Student: What are the two sequences?

Tutor: The target is a Roadblock/LAMTOR2 domain-containing protein from Methanosarcinales: MSRKNTLDNMFQWVRQDLSNIGGVKMSLVASRDGYIFSQPDKSNTEKYTKASATLLRTADNAMSKSGQNCLKRVIIDYPNERLIATRAGPKALVAVLIEPNTELDHIIPELDRAAWKVQEIL

The starting binder is a nanobody, numbered sequentially along its chain: QVKLEESGGGLVQAGGSLRLSCAASGSTSSISFWGWFRQAPGKEREFVADISRKSGSAYYADSVKGRFTIYRDNYKNTVYLQMNSLKPEDTAVYYCNAFIVSTGQFYWGQGTQVTVSS

The predicted pose of the binder on its target:
């Protein structure tokens, strides 16, 4: 079994916890460079993955010069959905696409928990 | 196959303390994460705390931060939950959980009752 298949299996189960939360349309796990580690079956998440990776990297660079080195997440409001992407250690990210009026108090704790698990796996 | 057995539950007054234990048997070296969950009557099971078997790093639900501490003893294949400053809201059946990342398998204990009286 290749290392890729093993990592996908590991991240798939972490990601599935997120997908069971009400209001979550999609979830993914990726590298900070935008390489997809795990996404829902029969889904094309490439644009969300690239947006997440680019924005986290850009925000990290912008905020590191202000002495703030602990950027946790970015939130992107689209007209009909919201993308939330969070750091999962130095090399990975976890992101969810949610219904625009979903209660963030229910999403962010689980997203942070998933990100912590991804960090601990790597 | 992993088997989990919780202990340490009971009746305690508000403000009191309890320590829960969960002993694992079977293929315990494969465990990646230990966890505690709880379920109050009429409510869904909710997350309490996770700990990485390898690193000992822990993650807590906001409702228990500063009051509960999860820790593990890899030699005894046991995870603990130290519960301090208990509130009536903490009354629930507490379930131990083991997760094996490489297979994606979860194992659950049968639960131990914690009752916090005013």
């Amino acid at each position: 079994m290749s290392r890729k298949n093993t990592l996908d299996n590991m991240f798939q189960w972490v990601r599935q916890d997120l997908s069971n939360i009400g209001g979550v349309k999609m979830s993914l796990v990726a590298s900070r460079d935008g390489y997809i580690f795990s996404q829902p079956d029969k889904s094309n998440t490439e644009k969300y993955t690239k947006a997440s990776a680019t924005l986290l990297r850009t925000a990290d660079n912008a905020m590191s010069k202000s002495g703030q080195n602990c950027l946790k997440r970015v939130i992107i409001d689209y007209p009909n959905e919201r993308l939330i992407a969070t750091r999962a250690g130095p090399k990975a990210l976890v992101a969810v696409l949610i219904e625009p009026n979903t209660e963030l108090d229910h999403i962010i704790p689980e997203l942070d928990r998933a990100a912590w698990k991804v960090q601990e796996i790597l | 196959q992993v088997k989990l057995e919780e202990s340490g539950g009971g009746l305690v007054q508000a403000g009191g303390s309890l320590r829960l234990s969960c002993a694992a048997s079977g293929s315990t070296s494969s465990i990646s994460f230990w966890g505690w969950f709880r379920q109050a009557p009429g409510k869904e099971r909710e997350f309490v705390a996770d700990i990485s078997r390898k690193s000992g790093s822990a993650y807590y639900a906001d409702s228990v931060k500063g009051r509960f501490t999860i820790y593990r003893d890899n030699y005894k294949n046991t995870v603990y939950l130290q519960m301090n400053s208990l509130k009536p809201e903490d009354t629930a059946v507490y379930y131990c959980n083991a997760f094996i990342v490489s297979t994606g398998q979860f194992y659950w204990g049968q639960g131990t009752q914690v009752t916090v009286s005013s």

All structures and effects on binding here come from prediction, with nothing measured in a laboratory.

Student: Where does the nanobody sit?

Tutor: On a helical surface. In the binder's CDR1, Phe33 lies against target Trp116, Lys117, Glu120 and Ile121. In CDR2, Asp50 forms a salt bridge with target Arg113, which framework Phe37 and Phe47 also touch, and Tyr59 covers target Asp112, Arg113 and Trp116. CDR3 reaches target Met10, Trp13 and Ile121.

Student: Is S52A with A58P, in CDR2, likely to hurt the interaction?

Tutor: Yes, it is predicted to. Binder Ser52 rests against target Glu120, but in the variant the pose shifts and both new residues only graze target Arg3. Proline's rigidity or the missing hydroxyl could be responsible.

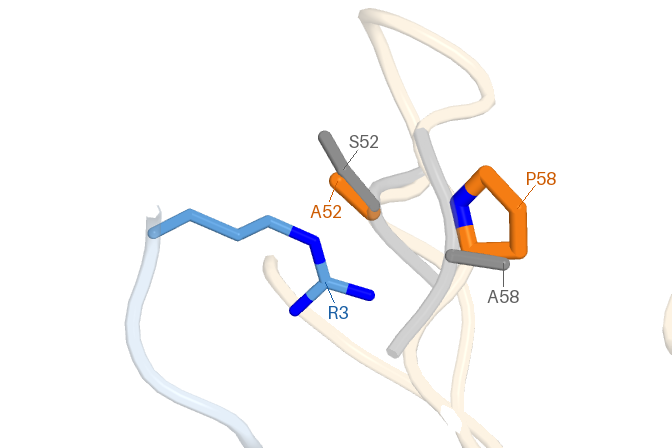
S52A and A58P near target Arg3, with the old binder overlaid on the new pose, old side chains gray, new ones orange and target residues blue. These views use one predicted model apiece and draw its polar contacts as dashes; some don't hold up in repeat predictions, and the text doesn't count them.

Student: Would K54S in CDR2 with V101A in CDR3 beat the starting design?

Tutor: Most likely, so this becomes the working design. Binder position 54 has no lasting contact either way. Val101 touches target Met10 and Ile121, whereas Ala101 and its neighbor Ser102 make backbone hydrogen bonds to target Asn9. Binder Phe33 trades target Lys117 and Ile121 for Trp13, and binder Phe99 gains target Met10. The loop may settle closer, though neither substitution is isolated.

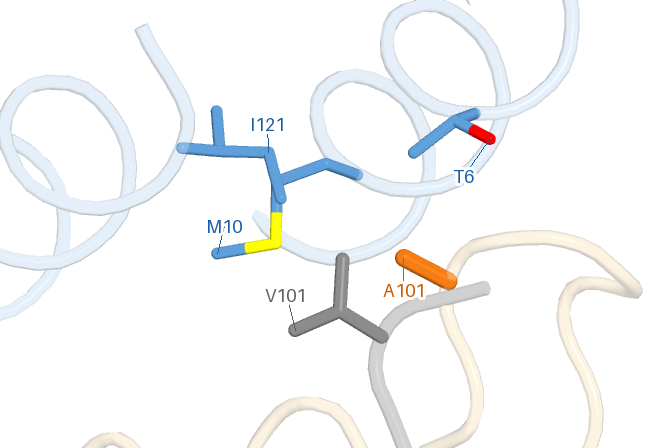
V101A with target Thr6, Met10 and Ile121.

Student: Give me a call on T103S with F106T, in CDR3: keep, cut or indifferent?

Tutor: Keep; predicted binding improves, and this is now the working design. Binder position 103 still brushes target Asn9, while position 106 gives up most of its contact with target Trp13. Binder Phe33 regains target Ile121, and binder Phe37 meets target Arg113 again. Shedding bulk may let those rings seat better.

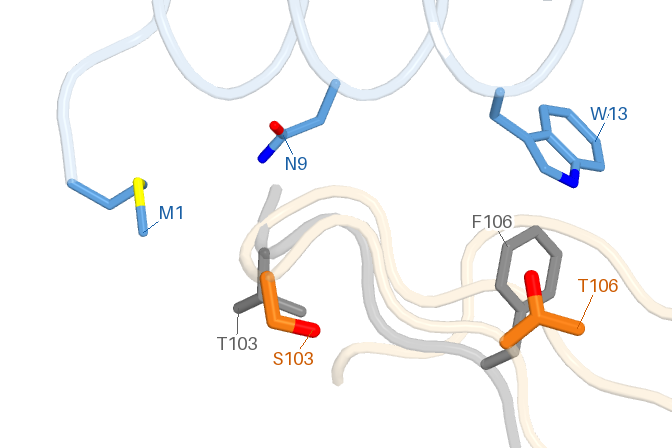
F106T and T103S with target Met1, Asn9 and Trp13.

Student: Is the I100S, A101V variant, also in CDR3, worse than the working design?

Tutor: Yes, it is predicted to be. Binder position 100 has no stable contact before or after. Val101 reaches target Ile121 but gives up Met10, and the backbone bonds to target Asn9 disappear.

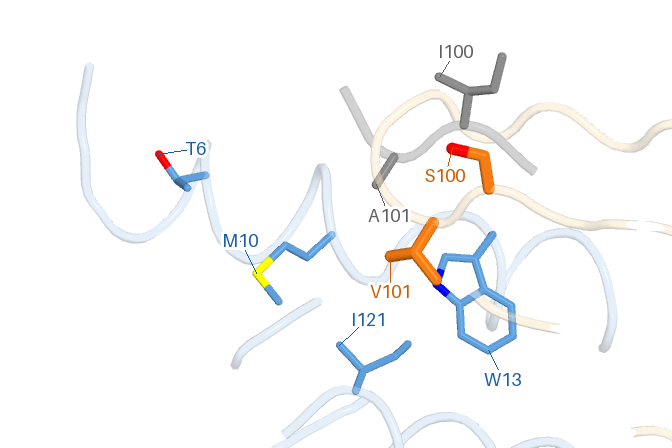
A101V and I100S with target Thr6, Met10, Trp13 and Ile121.

Student: Is D50Q with Y59L likely to hurt?

Tutor: Yes, severely, by prediction. No reliable pose emerges, so new contacts cannot be read. Glutamine lacks the charge that pairs binder Asp50 with target Arg113, and leucine lacks Tyr59's broad ring.

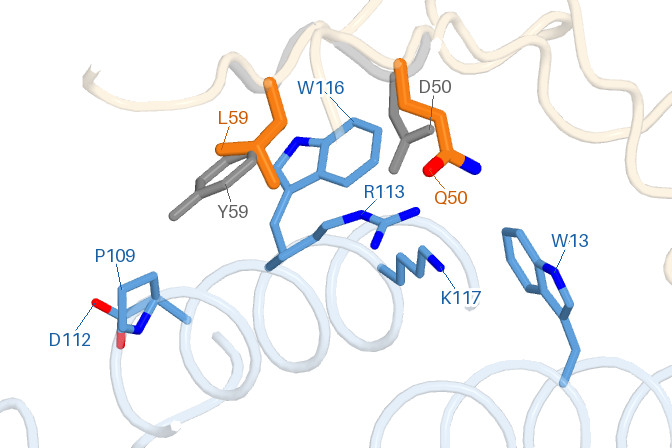
Y59L and D50Q overlaid on the earlier pose, with target Asp112, Arg113 and Trp116.

Student: Would F33I with S55R, in CDR2, beat the working design?

Tutor: Probably not; it should fall far short. Binder Ile33 loses target Trp13 and Glu120 while gaining Lys117. Binder Ser55 hydrogen-bonds to target Glu120, but Arg55 reaches the backbone of target Leu122 instead. Opposite charges nearby do not guarantee a salt bridge.

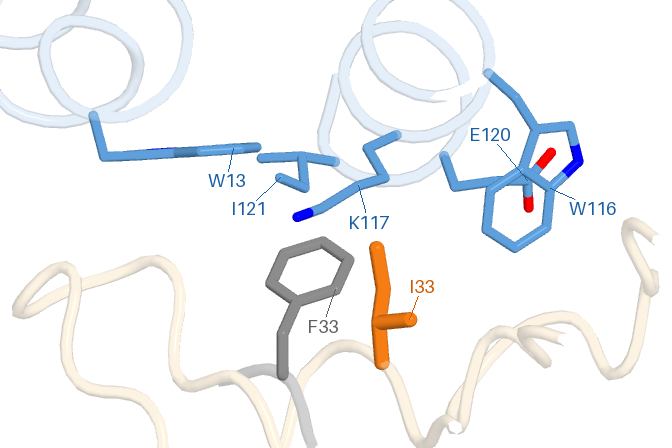
F33I with target Trp13, Trp116, Lys117, Glu120 and Ile121.

Student: Keep or cut S57L in CDR2 with F99L?

Tutor: Cut; modelled binding worsens. Binder Ser57 hydrogen-bonds to target Trp116 and Glu120, which a leucine side chain cannot do, and binder Phe99 lies against target Met10 and Trp13. The pose shifts, and neither leucine holds a contact.

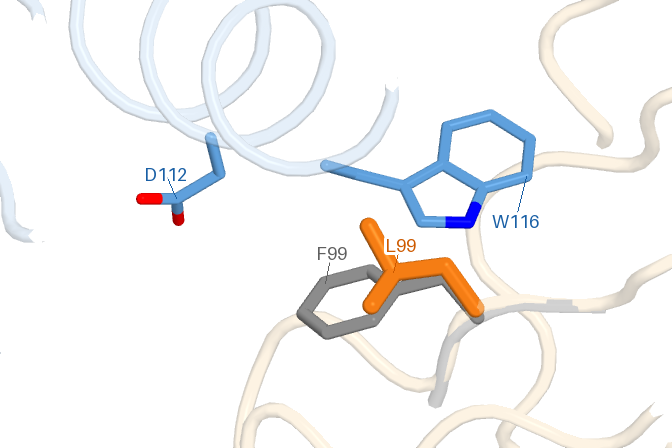
F99L with target Asp112 and Trp116, the old binder overlaid on the new pose.

Student: Is F33I with Y59F worse than the working design?

Tutor: Yes, in the prediction. Binder Phe59 keeps the same partners as tyrosine, while Ile33 again loses target Trp13 and Glu120. That suggests a ring at position 33 spans the site better, though the lost tyrosine hydroxyl may matter too.

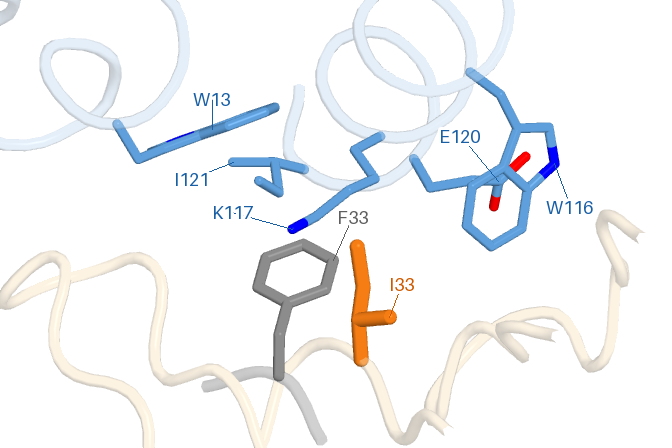
F33I with target Trp13, Trp116, Lys117, Glu120 and Ile121.

Student: Is D50W with S55R likely to hurt?

Tutor: Yes, the predicted loss is large, and no pose is trustworthy. The binder gives up both the acid facing target Arg113 and the hydroxyl facing target Glu120, and the bulky replacements may crowd the site.

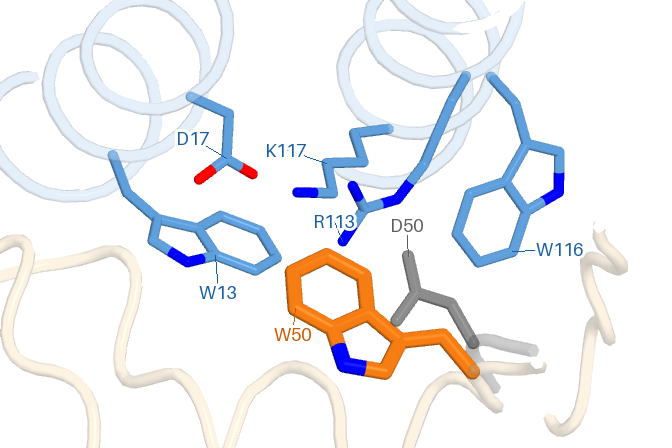
D50W overlaid on the earlier pose, with target Trp13, Arg113, Trp116 and Lys117.

Student: Would S52R with S102D come out ahead?

Tutor: Probably not; it is predicted far behind. Both binder positions keep their contacts, 52 with target Glu120 and 102 with target Asn9. Elsewhere, binder Phe33, Ser57 and Phe99 lose target Trp13, Trp116 and Met10 respectively, so the new charged side chains may disturb their neighbors.

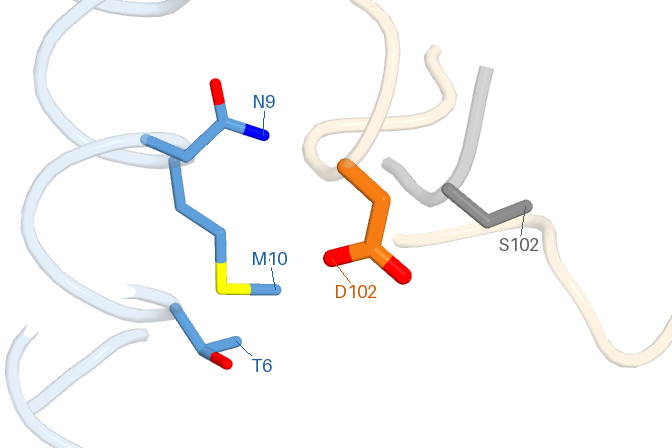
S102D with target Thr6, Asn9 and Met10, the old binder overlaid on the new pose.

Student: What is the call on S52G with G104S, in CDR3?

Tutor: Cut; expected binding falls. Binder Gly52 leaves target Glu120 and only skims Trp116. Binder Ser104 sits closer against target Asn9 than glycine does, but Ser102 loses its backbone bond there.

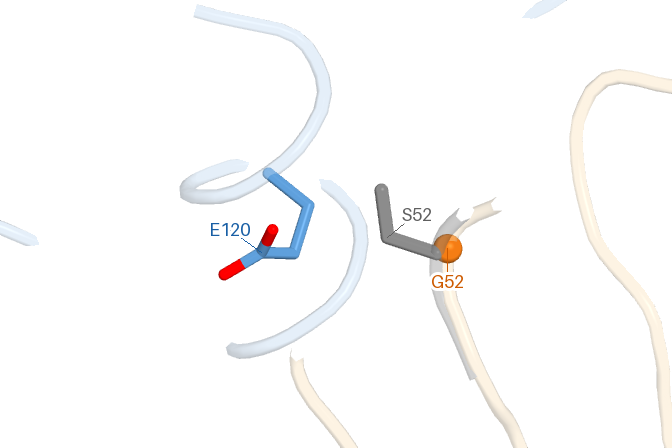
S52G with target Glu120.

Student: Is the Y59G, S102A variant worse?

Tutor: Yes, it is modelled as worse, in a different pose. Without the ring, binder position 59 hardly reaches target Arg113. Binder position 102 swaps its bond to target Asn9 for a faint touch on Lys72.

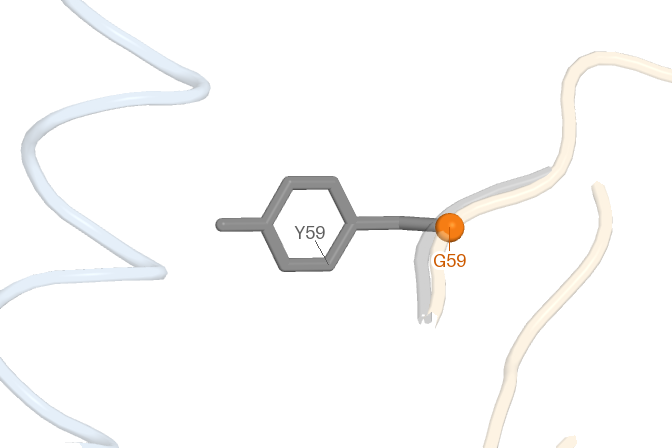
Y59G, the old binder overlaid on the new pose, with no target residue close enough to draw.

Student: Is Y59V with S103A likely to hurt?

Tutor: Yes, predicted binding drops sharply. Binder Val59 keeps target Arg113 and Trp116 but loses Asp112, plausibly because it is too short. Binder Ala103 loses serine's light touch on target Asn9, and Ser102's bond goes too.

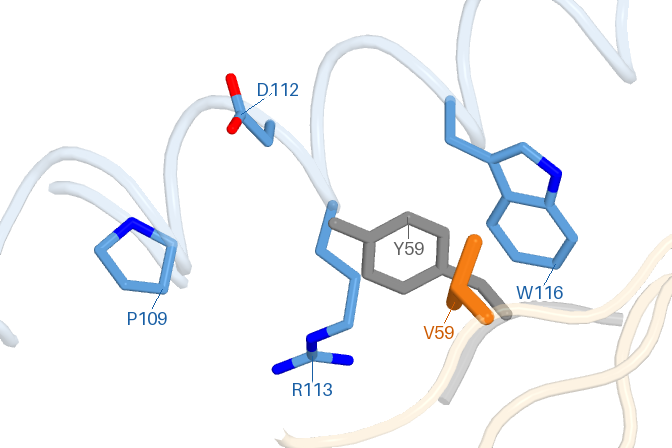
Y59V with target Pro109, Asp112, Arg113 and Trp116.

Student: Would S32A in CDR1 with A101V beat the working design?

Tutor: Probably not; they should be about even, so the working design stays. Binder position 32 grazes target Met10 either way. This time Val101 keeps target Met10 and the Asn9 bond and adds Thr6, although binder Ser102 loses its bond. Valine therefore seems tolerable here, depending on its neighbors.

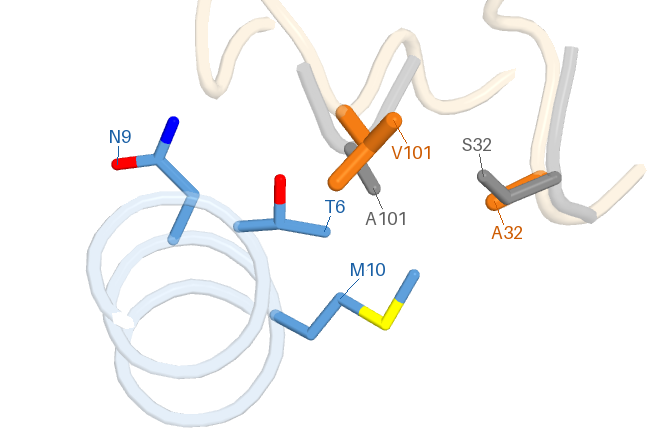
A101V and S32A with target Thr6, Asn9 and Met10.

Student: Keep or cut Y59W with F99Y?

Tutor: Cut; computed binding is much worse. Binder Trp59 keeps tyrosine's partners, while Tyr99 keeps target Trp13 and trades Met10 for a hydrogen bond to the backbone of target Asn9. The pose shifts, but the contacts do not fully explain so large a loss.

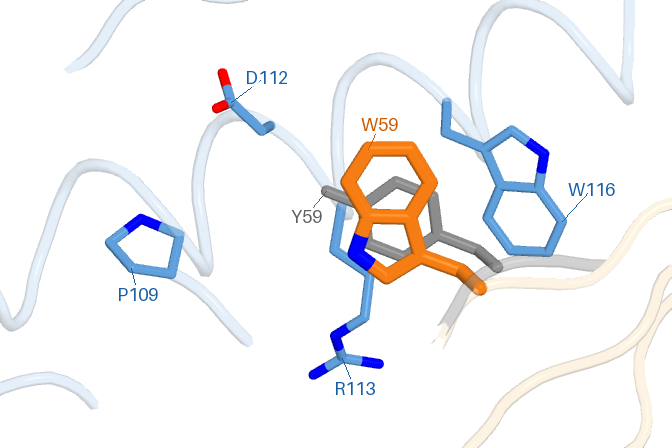
Y59W with target Pro109, Asp112, Arg113 and Trp116.

Student: Is S57P with Y59I worse?

Tutor: Yes, far worse by prediction, with no dependable pose. Proline removes the binder's hydroxyl facing target Trp116 and Glu120 and may distort CDR2, while isoleucine removes the ring over target Arg113.

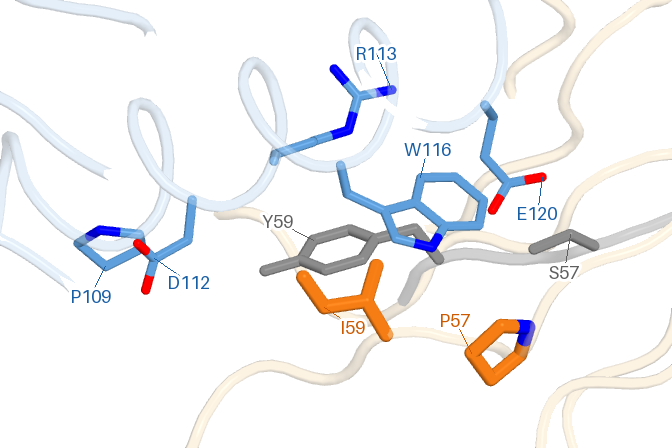
Y59I and S57P with target Asp112, Arg113, Trp116 and Glu120.

Student: Is S52L with F99Y likely to hurt?

Tutor: Yes, the model expects a large loss, and the binder docks differently. Its Leu52 leaves target Glu120 for Pro109, Glu110 and Arg113, and its Tyr99 leaves target Met10 and Trp13 for Trp116. Either larger side chain may fit the original arrangement poorly.

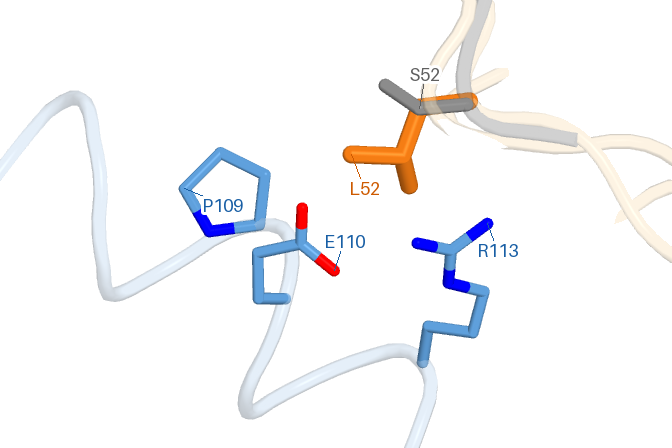
S52L with target Pro109, Glu110 and Arg113, the old binder overlaid on the new pose.

Student: Which design is best overall?

Tutor: The one carrying K54S, V101A, T103S and F106T. It is predicted to bind far better than the start, with a confidently modelled interface: QVKLEESGGGLVQAGGSLRLSCAASGSTSSISFWGWFRQAPGKEREFVADISRSSGSAYYADSVKGRFTIYRDNYKNTVYLQMNSLKPEDTAVYYCNAFIASSGQTYWGQGTQVTVSS

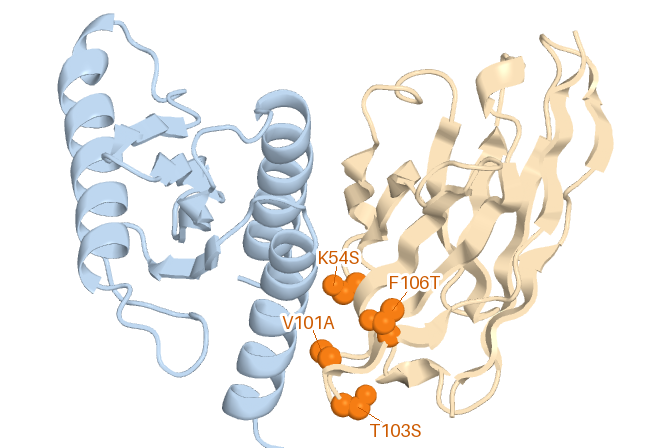
The final complex, with the target pale blue, the binder pale orange and the substituted side chains as orange spheres.

Student: What does this target want from a binder?

Tutor: The substitutions come in pairs, so individual roles are inferred. The predictions favor an acid at binder position 50 facing target Arg113, flanked by Phe37 and Phe47, with Tyr59 across target Asp112, Arg113 and Trp116. They favor phenylalanine at binder positions 33 and 99, over the greasy patch of target Met10, Trp13, Trp116 and Ile121, and small serines at binder positions 52, 55 and 57 near target Glu120. In CDR3, they favor compact residues whose backbone at 101 and 102 can reach target Asn9.

They disfavor removing that acid, replacing the rings at 33, 59 or 99 even with other aromatics, and putting bulky residues or proline along the contact face of CDR2.